# Varying a minibinder against a coil containing protein

The target is Coil containing protein, from Mukerjeevirus.

Target sequence: MINWIRKYFHQRKLDRTNIAMHELMHIAHTCRTNLIRYQEMIEEGTSISTIRAISRQEDTDLGRTIAKHMCVLHGSDSAVMRESRKYLHNIINQAEAELGRPLHPALKTF

Starting binder sequence: MSDKPFTKKQREVLLKAVKEAEAIVDYIRKDADDPVGGTILIYQVQFLVSGVFDAAEKAGEEEN

Predicted complex (target, then binder):
Amino acid sequence: MINWIRKYFHQRKLDRTNIAMHELMHIAHTCRTNLIRYQEMIEEGTSISTIRAISRQEDTDLGRTIAKHMCVLHGSDSAVMRESRKYLHNIINQAEAELGRPLHPALKTF
Amino acid sequence: MSDKPFTKKQREVLLKAVKEAEAIVDYIRKDADDPVGGTILIYQVQFLVSGVFDAAEKAGEEEN
Repeated sequence: MINWIRKYFHQRKLDRTNIAMHELMHIAHTCRTNLIRYQEMIEEGTSISTIRAISRQEDTDLGRTIAKHMCVLHGSDSAVMRESRKYLHNIINQAEAELGRPLHPALKTF
Repeated sequence: MSDKPFTKKQREVLLKAVKEAEAIVDYIRKDADDPVGGTILIYQVQFLVSGVFDAAEKAGEEEN
């Protein structure tokens, strides 16, 4: 009885981790697809207001999925991750310079 | 908020930012050793792009 209870809770933790990993891979695919779609919308002349509204909704939906699984998710600080953060900071700096105004402070906390 | 088309400057700035974001996403996806951390950072790239759209909209309003 005690051994089957321990096995049951261990299997539940594995299942939740596997579900979280699957959802994460879907998020990465969706984000890439979204970025391609935003480029198409910009090239087609879609208004800033429309693109902003769409991207904000998609951002919100993806953030909820990540937050739902944060208790079982782990990241590491690989060399790829450190270089990617450096590139993101460069994008922030370039956008601020080209737009002539600061971006939201939350965009700088990674 | 008015539903105006992009100016030429706004379009150039936005395309550059989104193309660079896509390149970073592709770079992160090649890191097979950290799929969880990579996905979280990819989401942060989209969060950044959404913020760039917010800033571009505000800049356009201030110019007009």

All structures and outcomes here are computed predictions, and none has been tested by experiment.

## Trial 1: L15K

L15K is predicted to weaken binding relative to the starting design. L15, in the binder's first helix, lies against the target's Q39, I42 and E43. Lysine might seem a good partner for E43, but it also puts a charge beside the nonpolar I42. The variant cannot be placed reliably on the target, so lost hydrophobic packing is only a possible explanation.

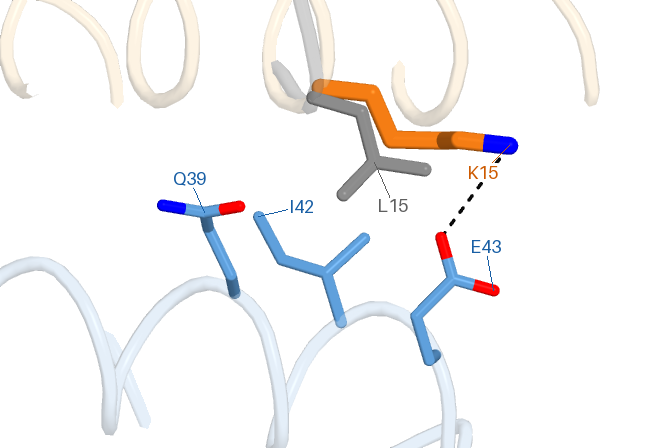
L15K beside target residues Q39, I42 and E43, with the old side chain in gray, the new one in orange and the target's residues in blue. Throughout, dashed lines are the polar contacts of just the one model drawn; a bond that most other predictions lack is treated as absent in the text.

## Trial 2: R11F

With R11F, the design is expected to be a far weaker binder than the start. R11, also in the first helix, rests on the target's I42. A rigid aromatic ring may fit poorly where a flexible side chain lay, but the variant's placement is too uncertain to show what happens.

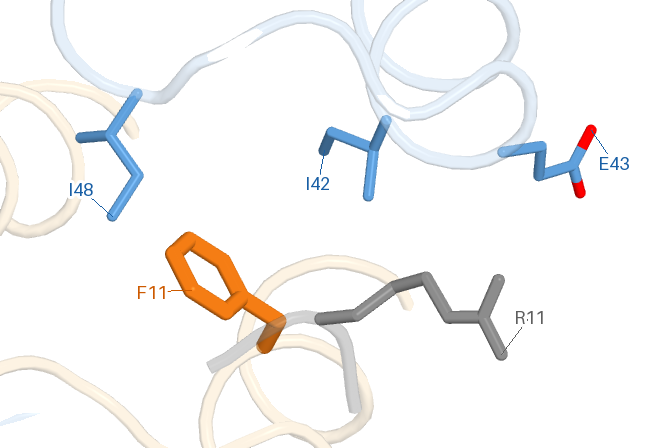
R11F laid onto the earlier design's pose, near target residues I42, E43 and I48.

## Trial 3: L15I+V18W

L15I+V18W is computed to be unfavorable, so the start remains the running best. The original residues sit a turn apart on the first helix, with L15 against the target's Q39, I42 and E43, and V18 against its L35 and Q39. Isoleucine branches nearer the backbone than leucine, and tryptophan is much larger than valine. Either could disturb the fit, but no dependable pose emerges and their effects cannot be separated.

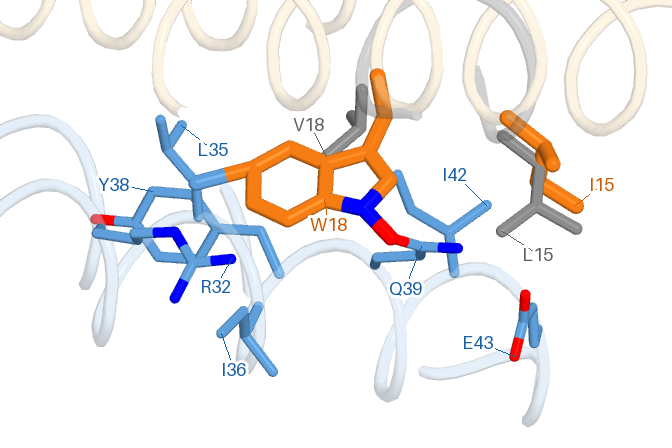
L15I+V18W among target residues including L35, Q39, I42 and E43.

## Trial 4: E22I

E22I is predicted to strengthen binding greatly and is carried forward in the new running best. In the first helix, E22 makes a hydrogen bond to the target's Q39, whereas I22 nestles against its L35 and I36. Covering these nonpolar side chains probably repays the loss of a bond that water can readily replace.

Elsewhere, the binder's K9 reaches the target's E98, and its K16 forms a hydrogen bond to Q94. The gain comes even though the binder's V18 and V25 lose touch with target L35, and its V49 with target Y38.

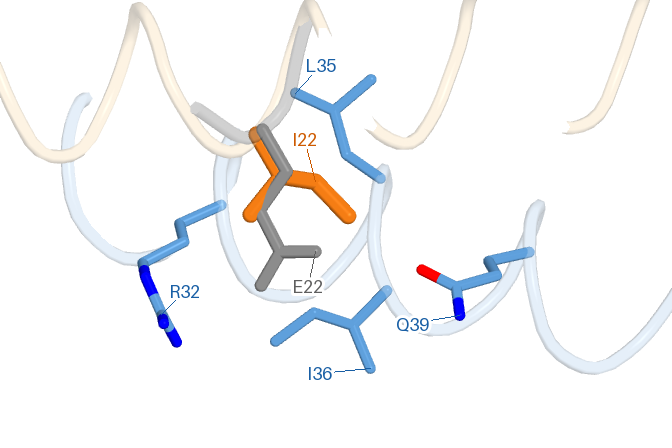
E22I with target residues R32, L35, I36 and Q39.

## Trial 5: Q44E

Adding Q44E to the running best is expected to give a weaker binder. Q44, in the second helix, only grazes the target's F110, and glutamate lies more fully against it. Closer contact need not help: a negative charge is costly to shield from water, and a phenyl ring probably offers little in return.

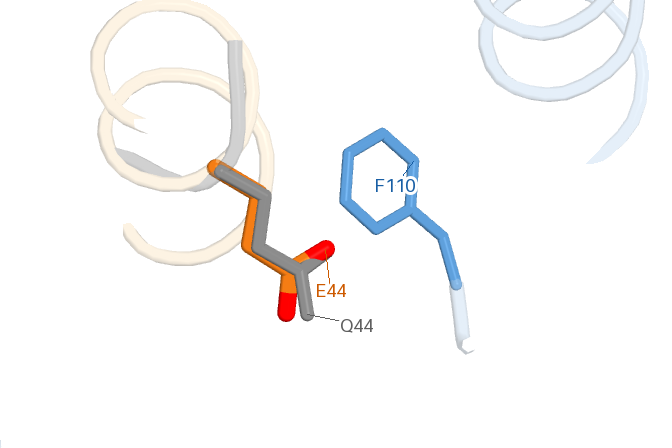
Q44E next to the target's F110.

## Trial 6: R11V

R11V leaves predicted binding about the same and is not kept. In the running best, R11 merely brushes the target's I42 and E43. Valine retains a faint contact with I42, while the binder's K9 leaves target E98. Neither arginine's length nor its charge seems necessary here.

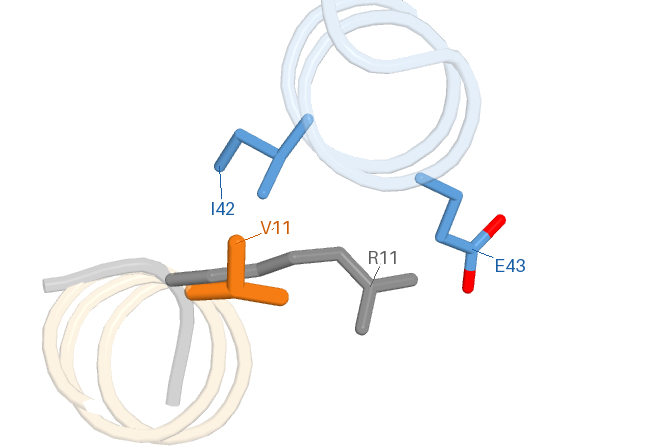
R11V near target residues I42 and E43.

## Trial 7: T39Y

T39Y is computed to be strongly unfavorable. The small T39 of the second helix fits against the target's L24, I27 and A28. Tyrosine leaves A28, extends to the target's E23, I66, H69 and L73, and forms hydrogen bonds to the backbone of its A20 and L24.

Other contacts rearrange, with some gained but with the binder's V25, I28 and D34 losing their packing against target R32, S84 and G75, respectively. Making room for the ring may unsettle the wider interface by more than the new contacts are worth.

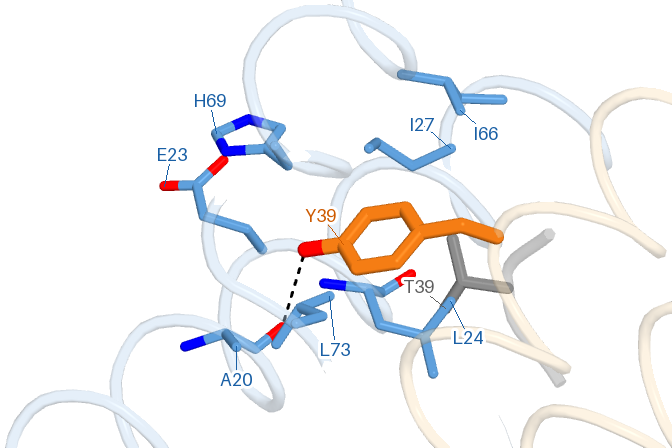
T39Y among target residues A20, E23, L24, I27, I66, H69 and L73.

## Trial 8: R11K

R11K is computed to be neutral, and the running best keeps its arginine. Lysine settles more closely on the target's I42 and E43 and donates a hydrogen bond to the E43 backbone, while the binder's K9 again parts from target E98. With arginine, valine and lysine comparable, the earlier phenylalanine result may reflect the ring itself, although that trial lacked E22I.

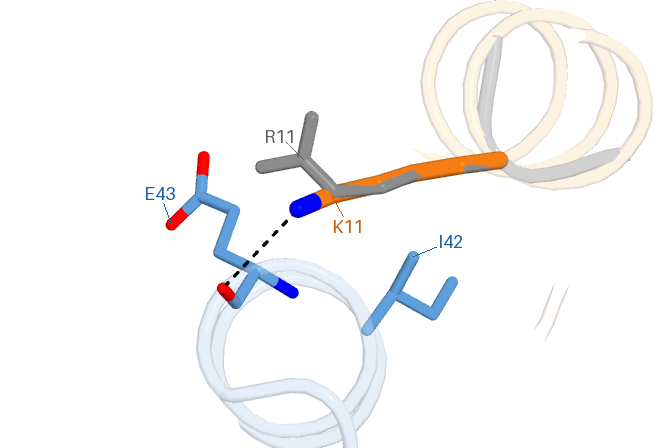
R11K alongside target residues I42 and E43.

## Trial 9: R29D+A55E

R29D+A55E makes no appreciable difference to predicted binding, and neither mutation is retained. R29, in the first helix, sits near the like charge of target R32, and A55, in the second, touches target R101. Acidic replacements could in principle pair with those arginines, yet neither holds a steady contact with the target.

Instead, the binder shifts. Its E20 gains a salt bridge to target R101 and contact with L103, and its A17 meets H104, while its V13 leaves E98 and L99. These gains and losses may roughly cancel.

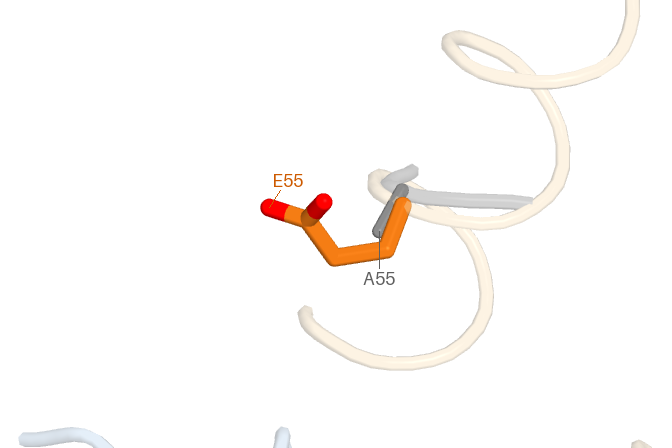
A55E with the old binder laid onto the new pose and no target residue near enough to draw.

## Trial 10: D3V

The D3V variant is expected to bind about as well as the running best, which stays in place. D3, in the binder's opening loop, makes a hydrogen bond to the target's S49, whereas valine only skims its S47. A polar contact so near the end of the chain probably contributes little.

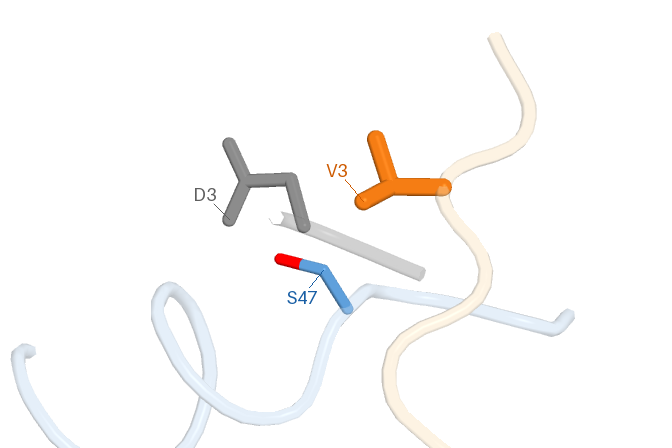
D3V near the target's S47, with the old binder laid onto the new pose.

## Trial 11: I24L

Predicted binding is essentially unchanged by I24L, so isoleucine stays. This first-helix residue lies against the target's Y87, L88 and I91, and leucine trades I91 for S84. The binder's L41 also moves from target L88 to S84, and its Q44 and V52 pick up F110 and L103. The surface appears to accept either of these equally sized hydrophobic side chains.

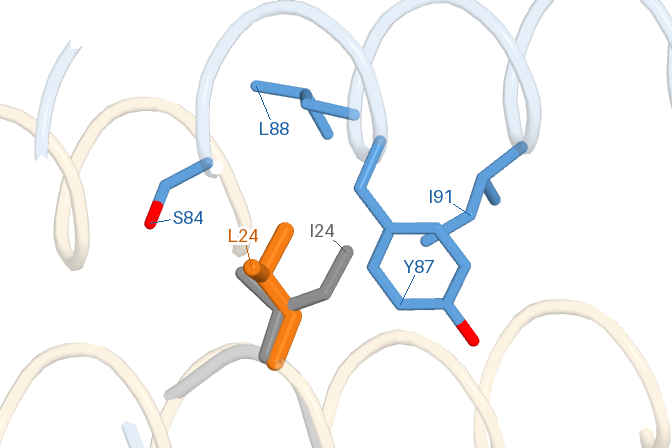
I24L against target residues S84, Y87, L88 and I91.

## Trial 12: T39F

T39F is predicted to weaken binding sharply. Like tyrosine, phenylalanine gives up threonine's contact with target A28 and reaches E23, I66, H69 and L73, this time along with M70. Amid the rearrangement, the binder's I24, I28 and D31 lose their packing against target I91, S84 and V80. Since both rings fare badly, bulk is a likelier cause than tyrosine's hydroxyl group.

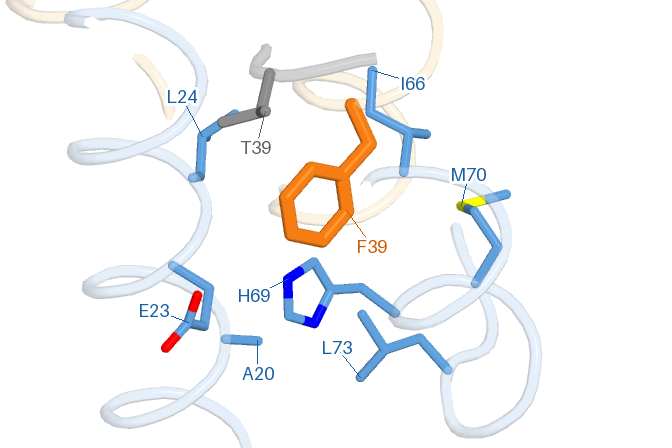
T39F surrounded by target residues including E23, L24, I66, H69, M70 and L73.

## Trial 13: I28Y

I28Y is expected to make a much weaker binder. Late in the first helix, I28 tucks against the target's M81 and S84, but tyrosine contacts V80 instead. Despite gains elsewhere, the neighboring binder residues I24 and Y27 lose target I91 and V80, respectively. The ring seems too large for isoleucine's place and may displace its neighbors.

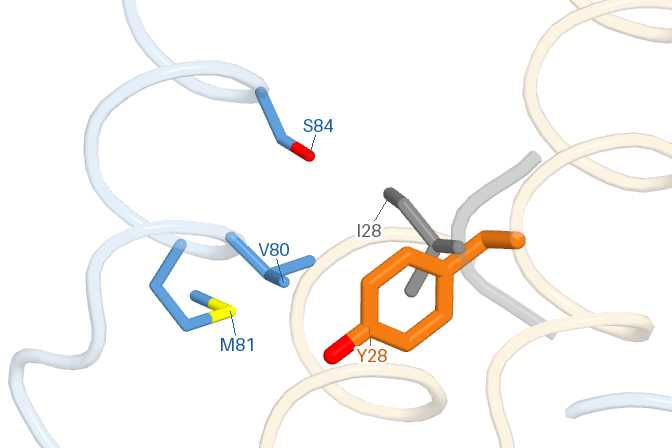
I28Y with target residues V80, M81 and S84.

## Trial 14: V45F

V45F is computed to be unfavorable. V45, in the second helix, touches the target's L88, and phenylalanine extends that contact to I91. However, the binder's I24 loses both of those partners, and its L41 exchanges L88 for S84. The ring apparently competes for a surface that other binder residues already cover.

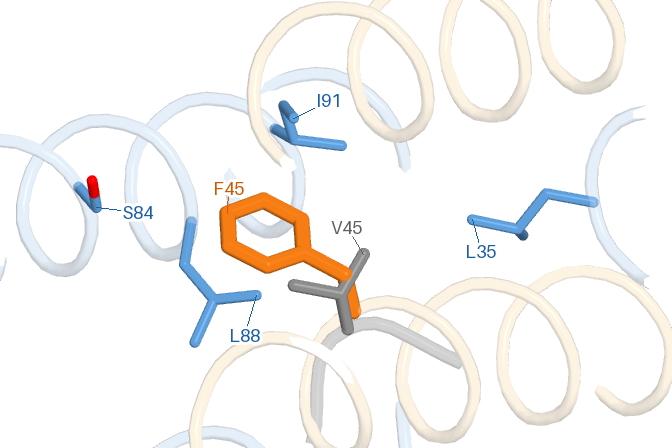
V45F near target residues L35, S84, L88 and I91.

## Trial 15: L48V

L48V is predicted to strengthen binding and joins E22I in the running best. L48, in the second helix, contacts the target's L88, I91 and I92, and the shorter valine keeps L88 and I92.

The binder's D3, Q44 and F53 gain contact with target S47, F110 and I48, while its K9 and L41 lose E98 and L88. A smaller side chain may let the helix settle more comfortably, though the contacts alone do not establish why valine is preferred.

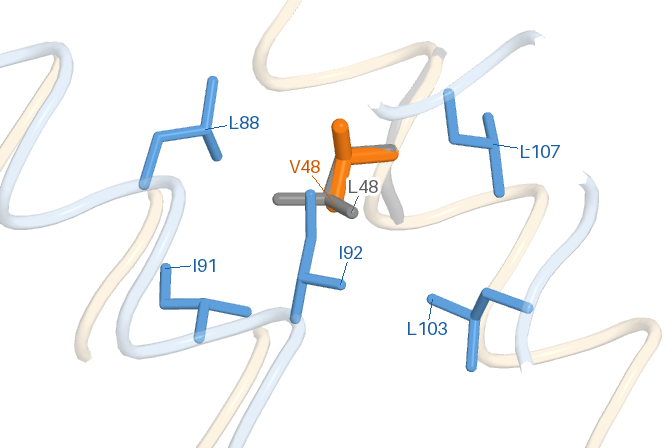
L48V among target residues L88, I91, I92, L103 and L107.

## Trial 16: A55Y

With A55Y, predicted binding becomes far weaker. A55, late in the second helix, sits against the target's R101 and L103. Tyrosine keeps both and adds L99, but the adjacent binder residue A56 loses L99, and the binder's F53 and D3 come away from target I48 and S47. The ring may prop this end of the helix away from the target. The more flexible glutamate was tolerated here, but only alongside R29D and in a shifted pose.

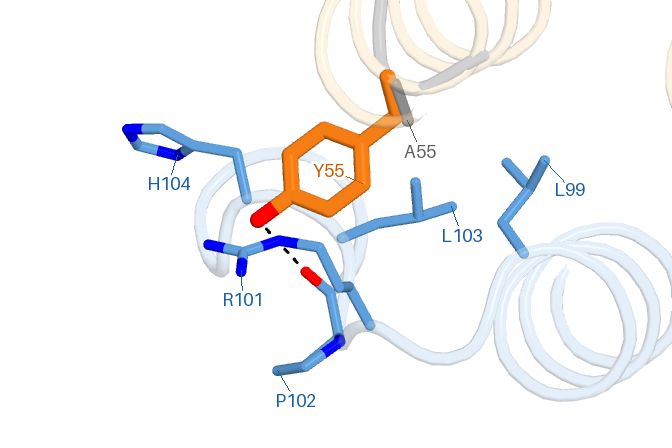
A55Y beside target residues L99, R101, P102, L103 and H104.

## Trial 17: F6M+D31N

F6M+D31N is expected to give a stronger binder, and both mutations enter the running best. In the opening loop, F6 touches the target's I42, S47, I48 and I51, of which methionine keeps I42 and I48. At the end of the first helix, N31 preserves the contact of D31 with target V80 but lacks its hydrogen bond to S78.

The binder's L14 now reaches target I42 and I48, and its R11 bonds to the E43 backbone, while its D3 leaves S47. Flexible methionine might let the first helix draw closer, or removing the charge at position 31 might help. Neither mutation is tested alone, so the credit belongs to the pair.

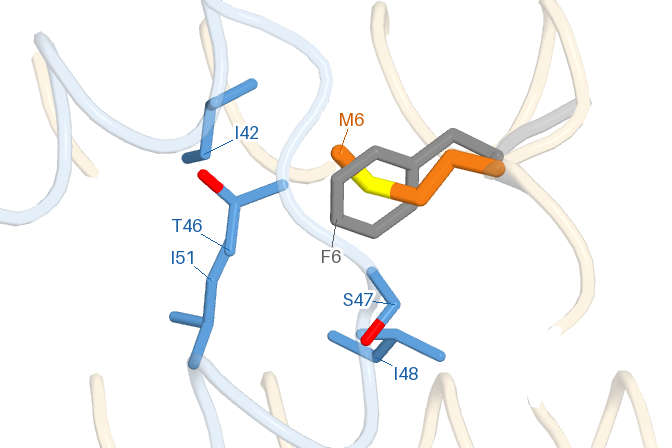
F6M with target residues I42, T46, S47, I48 and I51.

## The resulting design

The best design overall carries F6M+E22I+D31N+L48V. It is predicted to bind far more strongly than the start, and its interface is modelled with confidence.

Final binder sequence: MSDKPMTKKQREVLLKAVKEAIAIVDYIRKNADDPVGGTILIYQVQFVVSGVFDAAEKAGEEEN

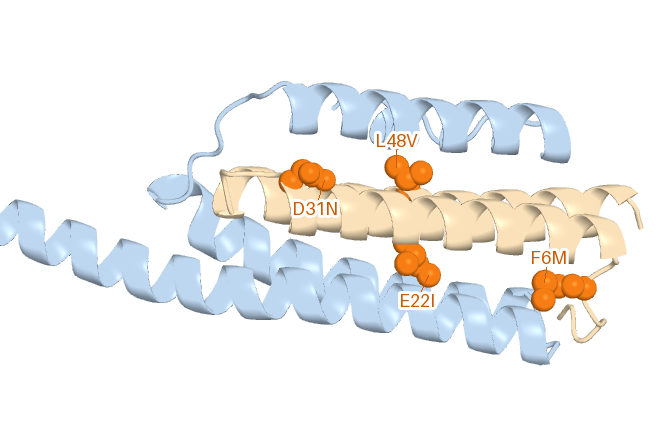
The whole final complex, with the target in pale blue, the binder in pale orange and the side chains changed by F6M+E22I+D31N+L48V as orange spheres.

## What this target wants from a binder

The predictions favor modestly sized hydrophobic side chains along both binder helices. Position 22 does better with isoleucine against the target's L35 and I36 than with glutamate bonded to Q39. The target surface from S84 to I92 suits isoleucine or leucine at binder position 24, isoleucine at 28, and valine at 45 and 48. The binder's M6, L14, L15 and F53 cover the area around target I42, with methionine favored as part of a pair with N31.

Polar contacts accompany this packing in the model. The binder's Y43, Q46 and S50 form hydrogen bonds to the target's D59, its N34 and Y38, and its S55, respectively. Acidic binder residues meet target arginines: D26 with R32, D54 and E57 with R52, and E62 with R101. These binder positions are not varied, so their importance is inferred from structure alone. Positions 3 and 11 appear to allow some freedom.

The predictions disfavor aromatic rings at binder positions 11, 28, 39 and 55 most strongly, and also at 45. Position 39 seems to need something as small as threonine. Lysine at 15 and glutamate at 44, each a new charge near a hydrophobic target residue, are also computed to be unfavorable. Overall, the favored side chain matches the chemistry it faces and leaves its neighbors room to make their own contacts.